The target was a type II toxin-antitoxin system RelE/ParE family toxin from Nocardioidaceae.

Target sequence: MSVDLTEAVDYYRSIDADLPMRFADSYAQAVQQVWAHPTAIAEYLPGWRRVLLRTFPYLLVYAVDDEQIHVVGLFHTRRNPEFIKQTVGSRGDR

Starting nanobody (VHH), numbered sequentially along the chain: EVQLVESGGGVVQPGGSLRLSCVASRITIRGLVAAWYRQTPGNQRDWLATILTPRNIIYADSVKGRFTVSRDNAKNTVYLQMNSLRPEDTALYYCRDTVNNYWGQGTLVTVSS

The two are predicted to dock like this:
């Protein structure tokens, strides 16, 4: 997860100095959406859900367990779907 | 209700250091995305840094390498360590709960000889 965030933020920093802050805000909005309605979005993979960041082409893959959001990954929407599935599967091996 | 209280501001000479604290009270910090901003009179608040997770912190270019953000979850506290301070760093410093959009009252930092 931390690698995913670092890569996305570094990419946007290279484009415009203001984009890292906007990306962080969009990430926070996605977390807020999940927290308001933790199970409203159908499971993408068994035990995992995903939400699109509002103004950036990134998918947040997460699980909700008790009162915690467990983020497994953050992926560009154009990333190969099989790569995403494999990555989530290997990170979410619980 | 979330309440954020900044502290640690004061007067420091150029080249000096200060550590600011932001204490969150009365809530479980689930999904907290904290940010630091500063403001000079007559200007908009300038974003400085956002802590997304304990290990994922992003900085504005103007402070990268000089400022460090950290978080102590046991104390519900976010820190801003400011090094190599310059007169242009003089401002009122705020922390923000980005998820719930709460702001602290600010703590004043003055950098002057």
């Amino acid at each position: 997860m931390s690698v995913d965030l670092t890569e996305a933020v570094d990419y946007y920093r290279s484009i415009d100095a203001d984009l890292p802050m906007r990306f962080a805000d969009s990430y926070a909005q996605a977390v807020q959406q999940v927290w308001a309605h933790p199970t409203a979005i159908a499971e993408y993979l068994p035990g995992w859900r995903r939400v699109l960041l509002r103004t950036f082409p990134y998918l947040l893959v997460y699980a909700v367990d008790d009162e915690q959001i467990h983020v497994v990954g953050l992926f560009h929407t154009r990333r190969n779907p099989e790569f995403i599935k494999q990555t989530v599967g290997s990170r979410g091996d619980r | 209700e979330v309440q954020l209280v900044e502290s640690g501001g004061g007067v420091v000479q150029p080249g000096g250091s200060l550590r600011l604290s932001c204490v969150a009270s009365r809530i479980t910090i689930r999904g907290l995305v904290a940010a630091w901003y500063r403001q000079t009179p007559g200007n908009q608040r300038d974003w400085l840094a956002t802590i997304l997770t304990p290990r994922n912190i992003i900085y504005a270019d103007s402070v990268k390498g000089r400022f460090t953000v950290s978080r102590d979850n046991a104390k519900n506290t976010v820190y801003l360590q400011m090094n190599s301070l310059r007169p242009e760093d003089t401002a009122l410093y705020y922390c923000r709960d980005t998820v719930n959009n709460y702001w602290g009252q600010g703590t004043l930092v003055t950098v002057s000889s």

Structures and effects alike were computed rather than measured, with each effect judged by comparing predicted interfaces.

The first variant carried G to I at position 31 and V to I at position 33, both in CDR1, and its predicted affinity increased relative to the starting design. Binder V33 had packed against target A28, whereas the larger I33 also reached Y27 and V31. Position 31 made no steady contact before or after. Elsewhere, binder L32 gained target W35 and binder W47 lost target P20. Fuller coverage of a hydrophobic helix face was the likeliest explanation, although neither edit was tested alone. Both were kept in the template, the best design so far, on which the next variant was built.

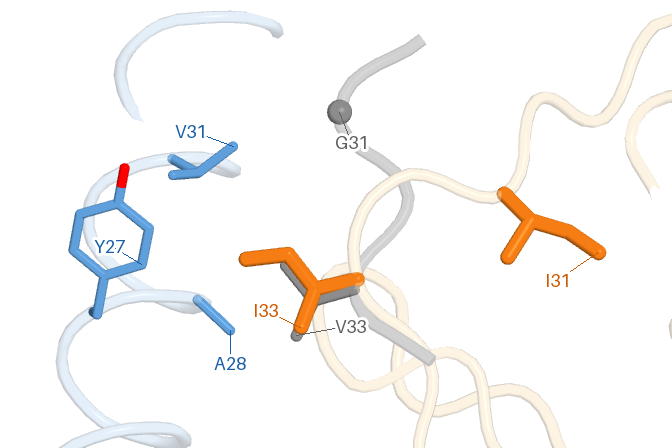
Binder edits G to I at position 31 and V to I at position 33 beside target Y27, A28 and V31, with old side chains gray, new ones orange and target residues blue. The close-ups each come from a single predicted structure, whose polar contacts are dashed; the text counts only contacts that most of the models share.

With N to D at position 56 and I to L at position 58, both in CDR2, predicted binding became much worse. In the template, N56 hydrogen bonded to target S2 and T6 and to the S2 backbone, while I58 lay against target V9 and P20. The variant could not be placed reliably on the target. Aspartate lacks the amide hydrogens that asparagine can donate, and leucine branches differently from isoleucine, so either edit could have spoiled the fit.

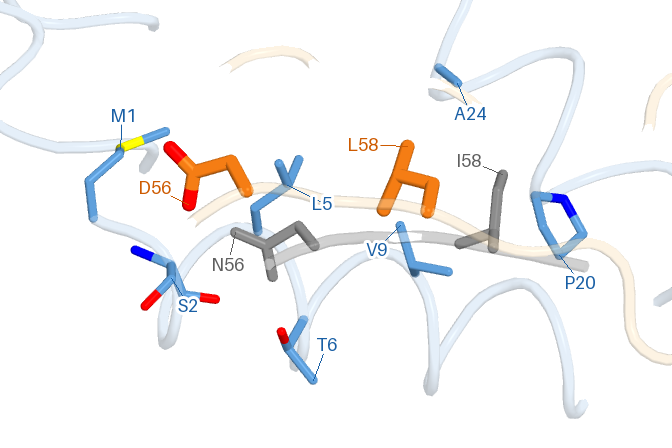
N to D at position 56 and I to L at position 58, with target S2, L5, T6, V9 and P20.

Introducing L to I at position 32 and I to R at position 58 sharply lowered the computed affinity. Binder L32, in CDR1, had rested on target W35, and I58 on target V9 and P20. No dependable binding pose emerged. Arginine would bring a positive charge to a nonpolar patch near target R13, a plausible mismatch, but its effect could not be separated from that of I32.

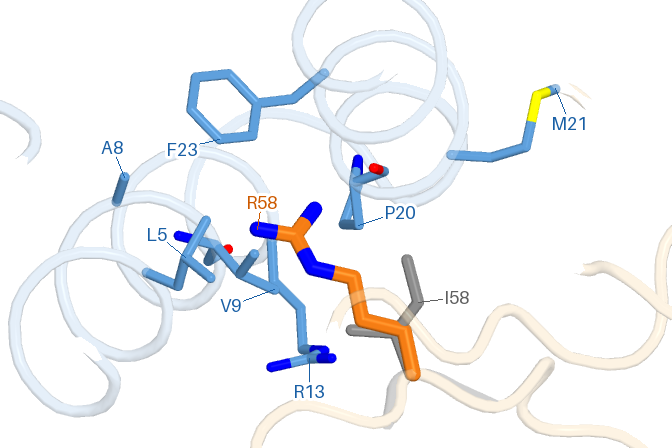
I to R at position 58, overlaid on the template's pose, with target V9, R13, P20 and M21.

L to Q at position 32, together with R to K at position 96 in CDR3, seemed to hurt predicted binding. Binder Q32 only grazed target W35, where leucine had packed. Binder R96 had formed a salt bridge with target D25, but K96 held no lasting contact despite keeping the charge. Lysine may have lacked the reach and forked hydrogen-bonding head of arginine, though the looser contact at position 32 could also have contributed.

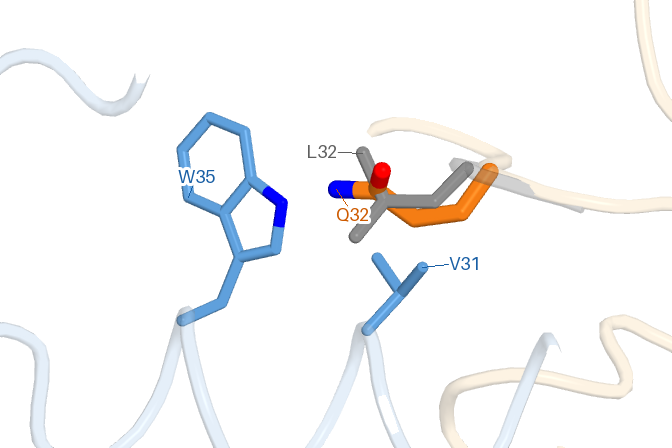
L to Q at position 32, with target V31 and W35.

The next variant carried only R to P at position 96, and its modelled affinity fell far below the template's. It had no trustworthy pose. Proline could not replace the salt bridge from binder R96 to target D25, and its rigid ring may also have distorted the strand leading into CDR3.

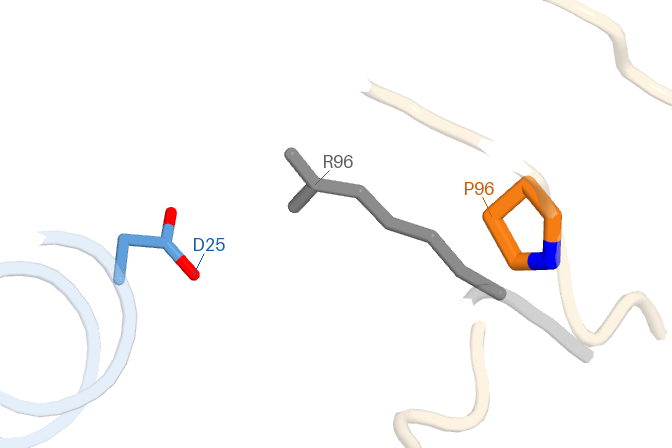
R to P at position 96, overlaid on the template's pose, with target D25.

For N to H at position 56 and V to E at position 99, predicted binding got much worse. Binder N56 had hydrogen bonded to target S2 and T6, and V99, in CDR3, had packed on target A28 and Q32. The prediction did not settle on a clear arrangement. A histidine ring might not reproduce the amide's bonds, and glutamate would put a charge where a small hydrophobe had sat, so both edits were suspects.

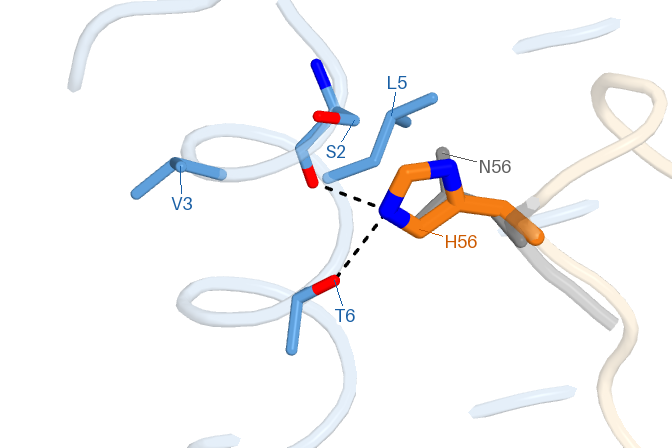
N to H at position 56, with target S2, V3, L5 and T6.

Introducing T to D at position 53, in CDR2, raised the predicted affinity. Binder T53 had only brushed target L5, whereas D53 hydrogen bonded to target S2. Binder N56 also gained packing on target T6 and a hydrogen bond to its backbone. A carboxylate is a good acceptor for a serine hydroxyl, and it appeared to help seat CDR2 at the start of the target's first helix. This variant became the template.

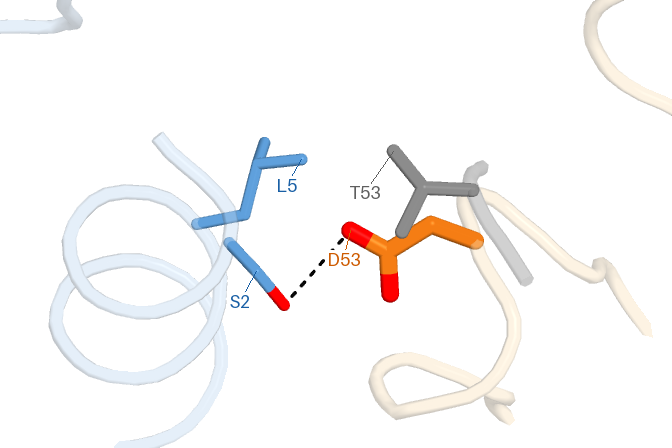
T to D at position 53, with target S2 and L5.

V to Q at position 99 seemed to hurt binding badly in the prediction. In this template, binder V99 packed against target A28, V31 and Q32, and Q99 kept only Q32. Other binder residues picked up contacts (I33 with target V31, R55 with S2 and T98 with A28) without making up the loss. The site appeared to suit a compact hydrophobe better than a long polar side chain.

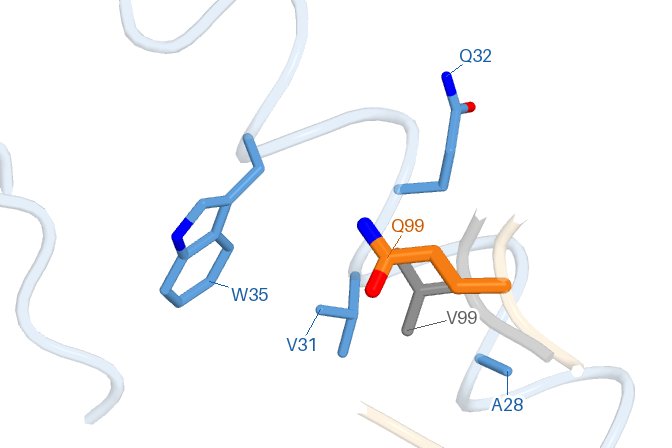
V to Q at position 99, with target A28, V31, Q32 and W35.

With N to I at position 56 on the binder, computed affinity decreased steeply relative to the template. Binder I56 packed on target S2 and L5, but could not make asparagine's hydrogen bonds to the side chains and backbone of S2 and T6. The bond from binder D53 to target S2 disappeared too, while binder T98 gained target A28. This single edit suggested that position 56 mattered for its polar bonds and that packing could not substitute for them.

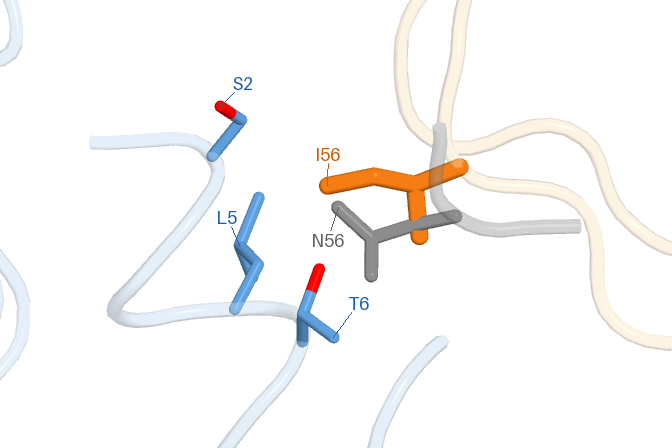
N to I at position 56, with target S2, L5 and T6.

When it came to L to G at position 52 and T to Q at position 98, predicted binding was far poorer. Binder L52, in CDR2, had spanned target L5 and A24, while T98, in CDR3, had only skimmed target D25 and A28. The variant's position on the target was left uncertain. Glycine would leave a hole in the hydrophobic center of the interface, though crowding by the longer Q98 could not be excluded.

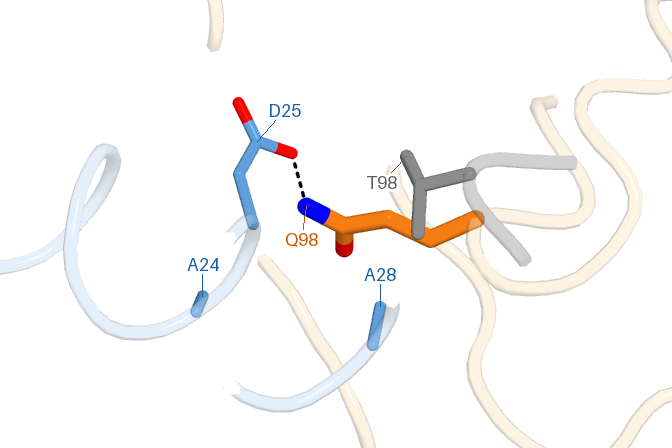
T to Q at position 98, with target A24, D25 and A28.

Introducing I to N at position 33 and D to L at position 53 lowered the modelled affinity. Binder N33 kept target A28 and hydrogen bonded to Q32, but gave up Y27. Binder L53 packed on target V31 and W35, away from the S2 that aspartate had bonded to. The whole nanobody shifted, adding contacts from its L32, W47 and T50 but breaking the bonds of N56 to target S2 and the T6 backbone. The new contacts apparently did not repay those losses.

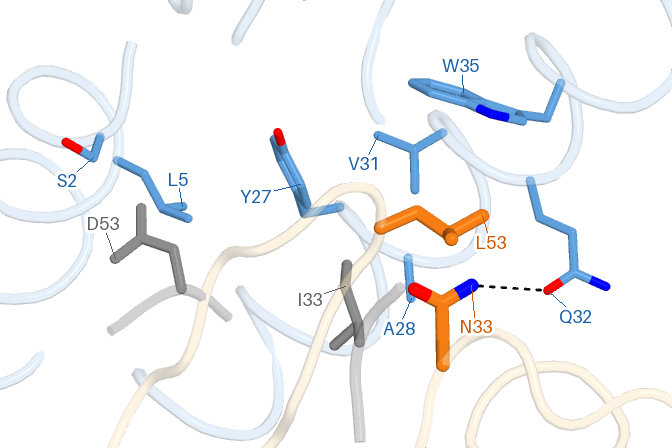
I to N at position 33 and D to L at position 53, with target S2, Y27, A28, V31, Q32 and W35.

D to T at position 53, paired with N to T at position 56, appeared to weaken predicted binding. Binder T53 still hydrogen bonded to target S2, but T56 only packed on target L5 and made none of asparagine's hydrogen bonds. That pointed toward position 56, although threonine at position 53 had already fared worse than aspartate and may have shared the cost.

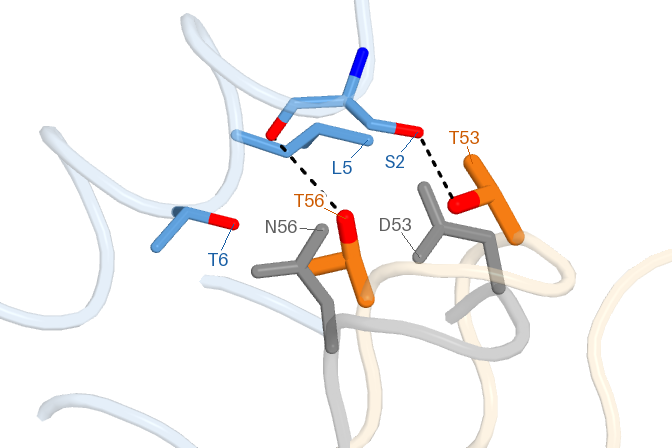
D to T at position 53 and N to T at position 56, with target S2, L5 and T6.

In the variant with L to I at position 32 and V to I at position 99, predicted affinity decreased relative to the template. Binder I32 still packed on target W35. Binder I99 kept target A28, V31 and Q32 and added W35, and binder T98 gained target A28. The contacts did not explain the decline, and touching more of the target was evidently no guarantee of a better prediction.

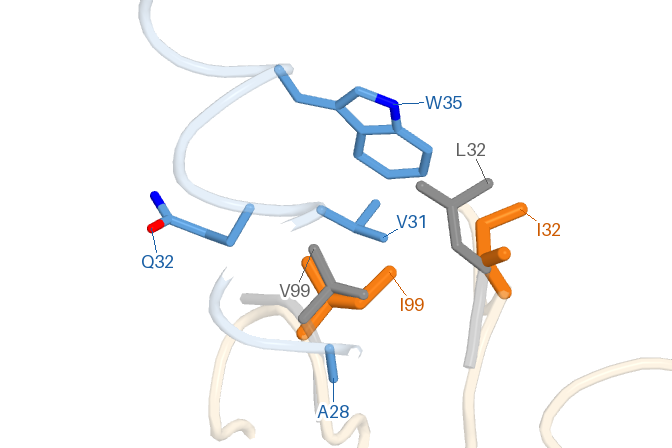
L to I at position 32 and V to I at position 99, with target A28, V31, Q32 and W35.

With L to R at position 32, modelled binding stayed about where it was. Binder R32 packed on target W35, as leucine had. Arginine can lay its long chain and flat charged group against an aromatic ring, which may be why it was tolerated. The template kept L32.

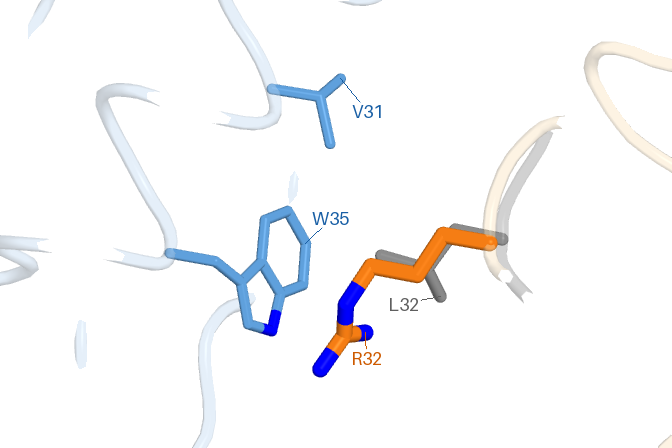
L to R at position 32, with target V31 and W35.

Introducing L to V at position 52 reduced the expected affinity. Binder V52 kept target A24 and met Y27, but no longer reached L5. The pose moved, and binder D53 lost its bond to target S2, as did N56 to the S2 backbone. Binder I33 traded target Y27 for Q32, while binder I31 and W47 gained target W35 and P20, respectively. Leucine's extra length probably helped hold CDR2 in register with the first helix.

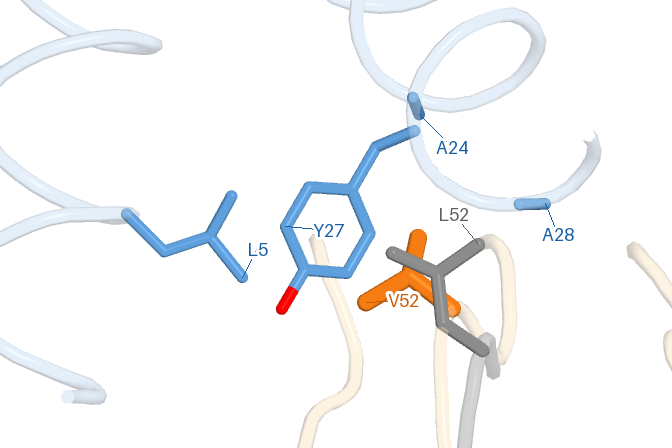
L to V at position 52, with the old binder overlaid on the new pose, beside target L5, A24, Y27 and A28.

I to Y at position 33 seemed very damaging to predicted binding. Binder I33 had packed on target Y27 and A28, whereas Y33 sat on A28 and V31 in a displaced pose. Binder L52 slid from target A24 to Y27, and binder W47 and T50 gained contacts. Again, D53 lost target S2 and N56 lost the S2 backbone. The ring was probably too bulky to fit without moving CDR2.

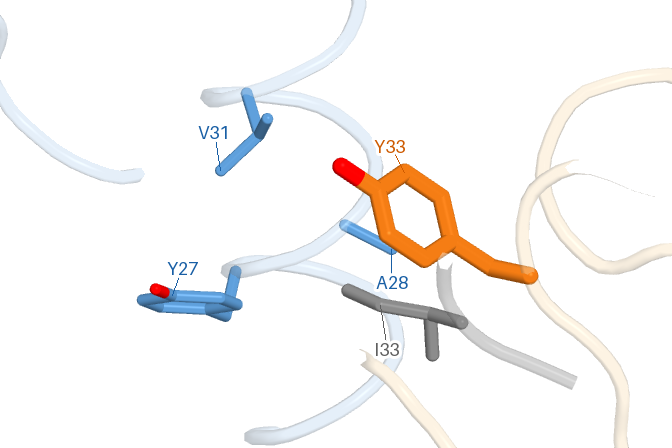
I to Y at position 33, with target Y27, A28 and V31.

The variant with D to S at position 53 and I to F at position 58 had a computed affinity far below the template's. No convincing complex was predicted. Serine might not maintain the bond from binder D53 to target S2, and phenylalanine might overfill the space that I58 occupied at target V9 and P20. Neither explanation was tested separately.

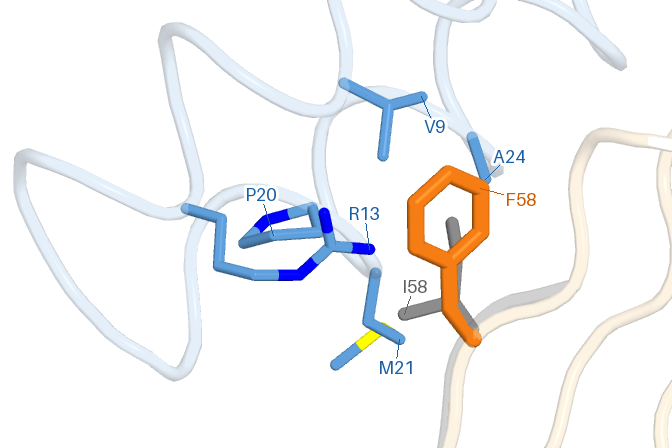
I to F at position 58, overlaid on the template's pose, with target V9, R13, P20, M21 and A24.

For R to I at position 96, predicted binding got much worse. The salt bridge to target D25 was gone, binder I96 found no stable partner, and the nanobody changed its pose. Alongside the proline and lysine variants, this suggested that the arginine's pairing with target D25 helped fix the binder's orientation.

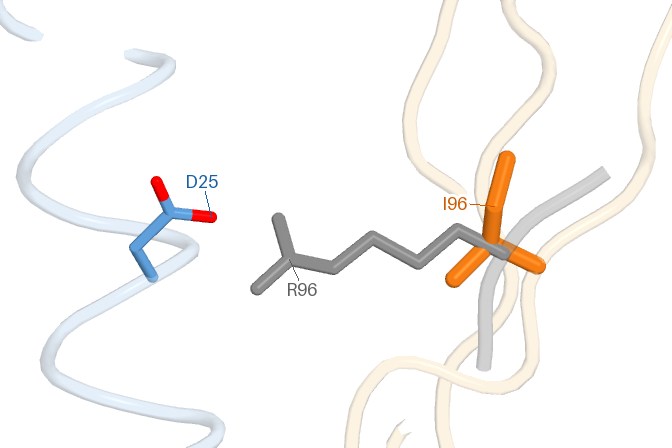
R to I at position 96, with target D25.

Introducing L to M at position 32 and T to S at position 98 raised the predicted affinity. Binder M32 kept target W35 and also reached V31, while S98 touched target D25 and A28 only lightly, as threonine had. Binder I58 exchanged target V9 for M21. The flexible methionine may have fitted the hydrophobic patch more fully, but a contribution from S98 could not be ruled out. Both edits were kept.

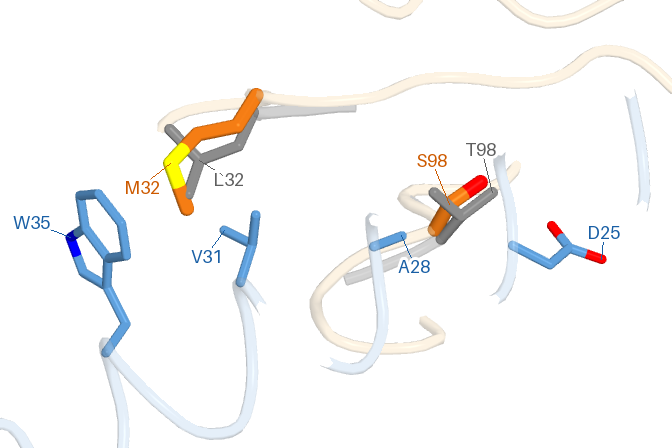
L to M at position 32 and T to S at position 98, with target D25, A28, V31 and W35.

That variant was the best overall, with a confidently modelled interface and predicted binding far better than that of the starting design. It carried I31, M32, I33, D53 and S98 as its edits.

Final sequence: EVQLVESGGGVVQPGGSLRLSCVASRITIRIMIAAWYRQTPGNQRDWLATILDPRNIIYADSVKGRFTVSRDNAKNTVYLQMNSLRPEDTALYYCRDSVNNYWGQGTLVTVSS

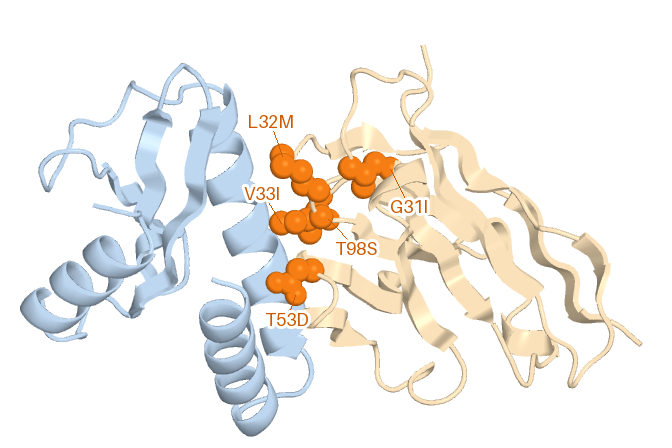
The whole final complex, with the target pale blue, the binder pale orange and side chains that differ from the start as orange spheres.

The predictions favored a binder that covered the target's hydrophobic helix faces and was held by two polar anchors. One anchor was binder N56 with D53, hydrogen bonding at target S2 and T6. The other was binder R96, forming a salt bridge with target D25. Every variant that replaced N56 or R96 fared worse, even with similar residues.

The packing positions favored aliphatic side chains of the right size: binder L52 on target L5 and A24, I33 on Y27 and A28, and V99 on A28, V31 and Q32. Binder I58, on target P20 and M21, was also best left alone, although it was only ever changed alongside another edit. Position 32 was more forgiving, with methionine in the best design and leucine or arginine also able to lie against target W35. The predictions argued against shortening position 52, an aromatic ring at position 33, a long polar side chain at position 99, and any added packing that cost the hydrogen bonds at target S2 and T6.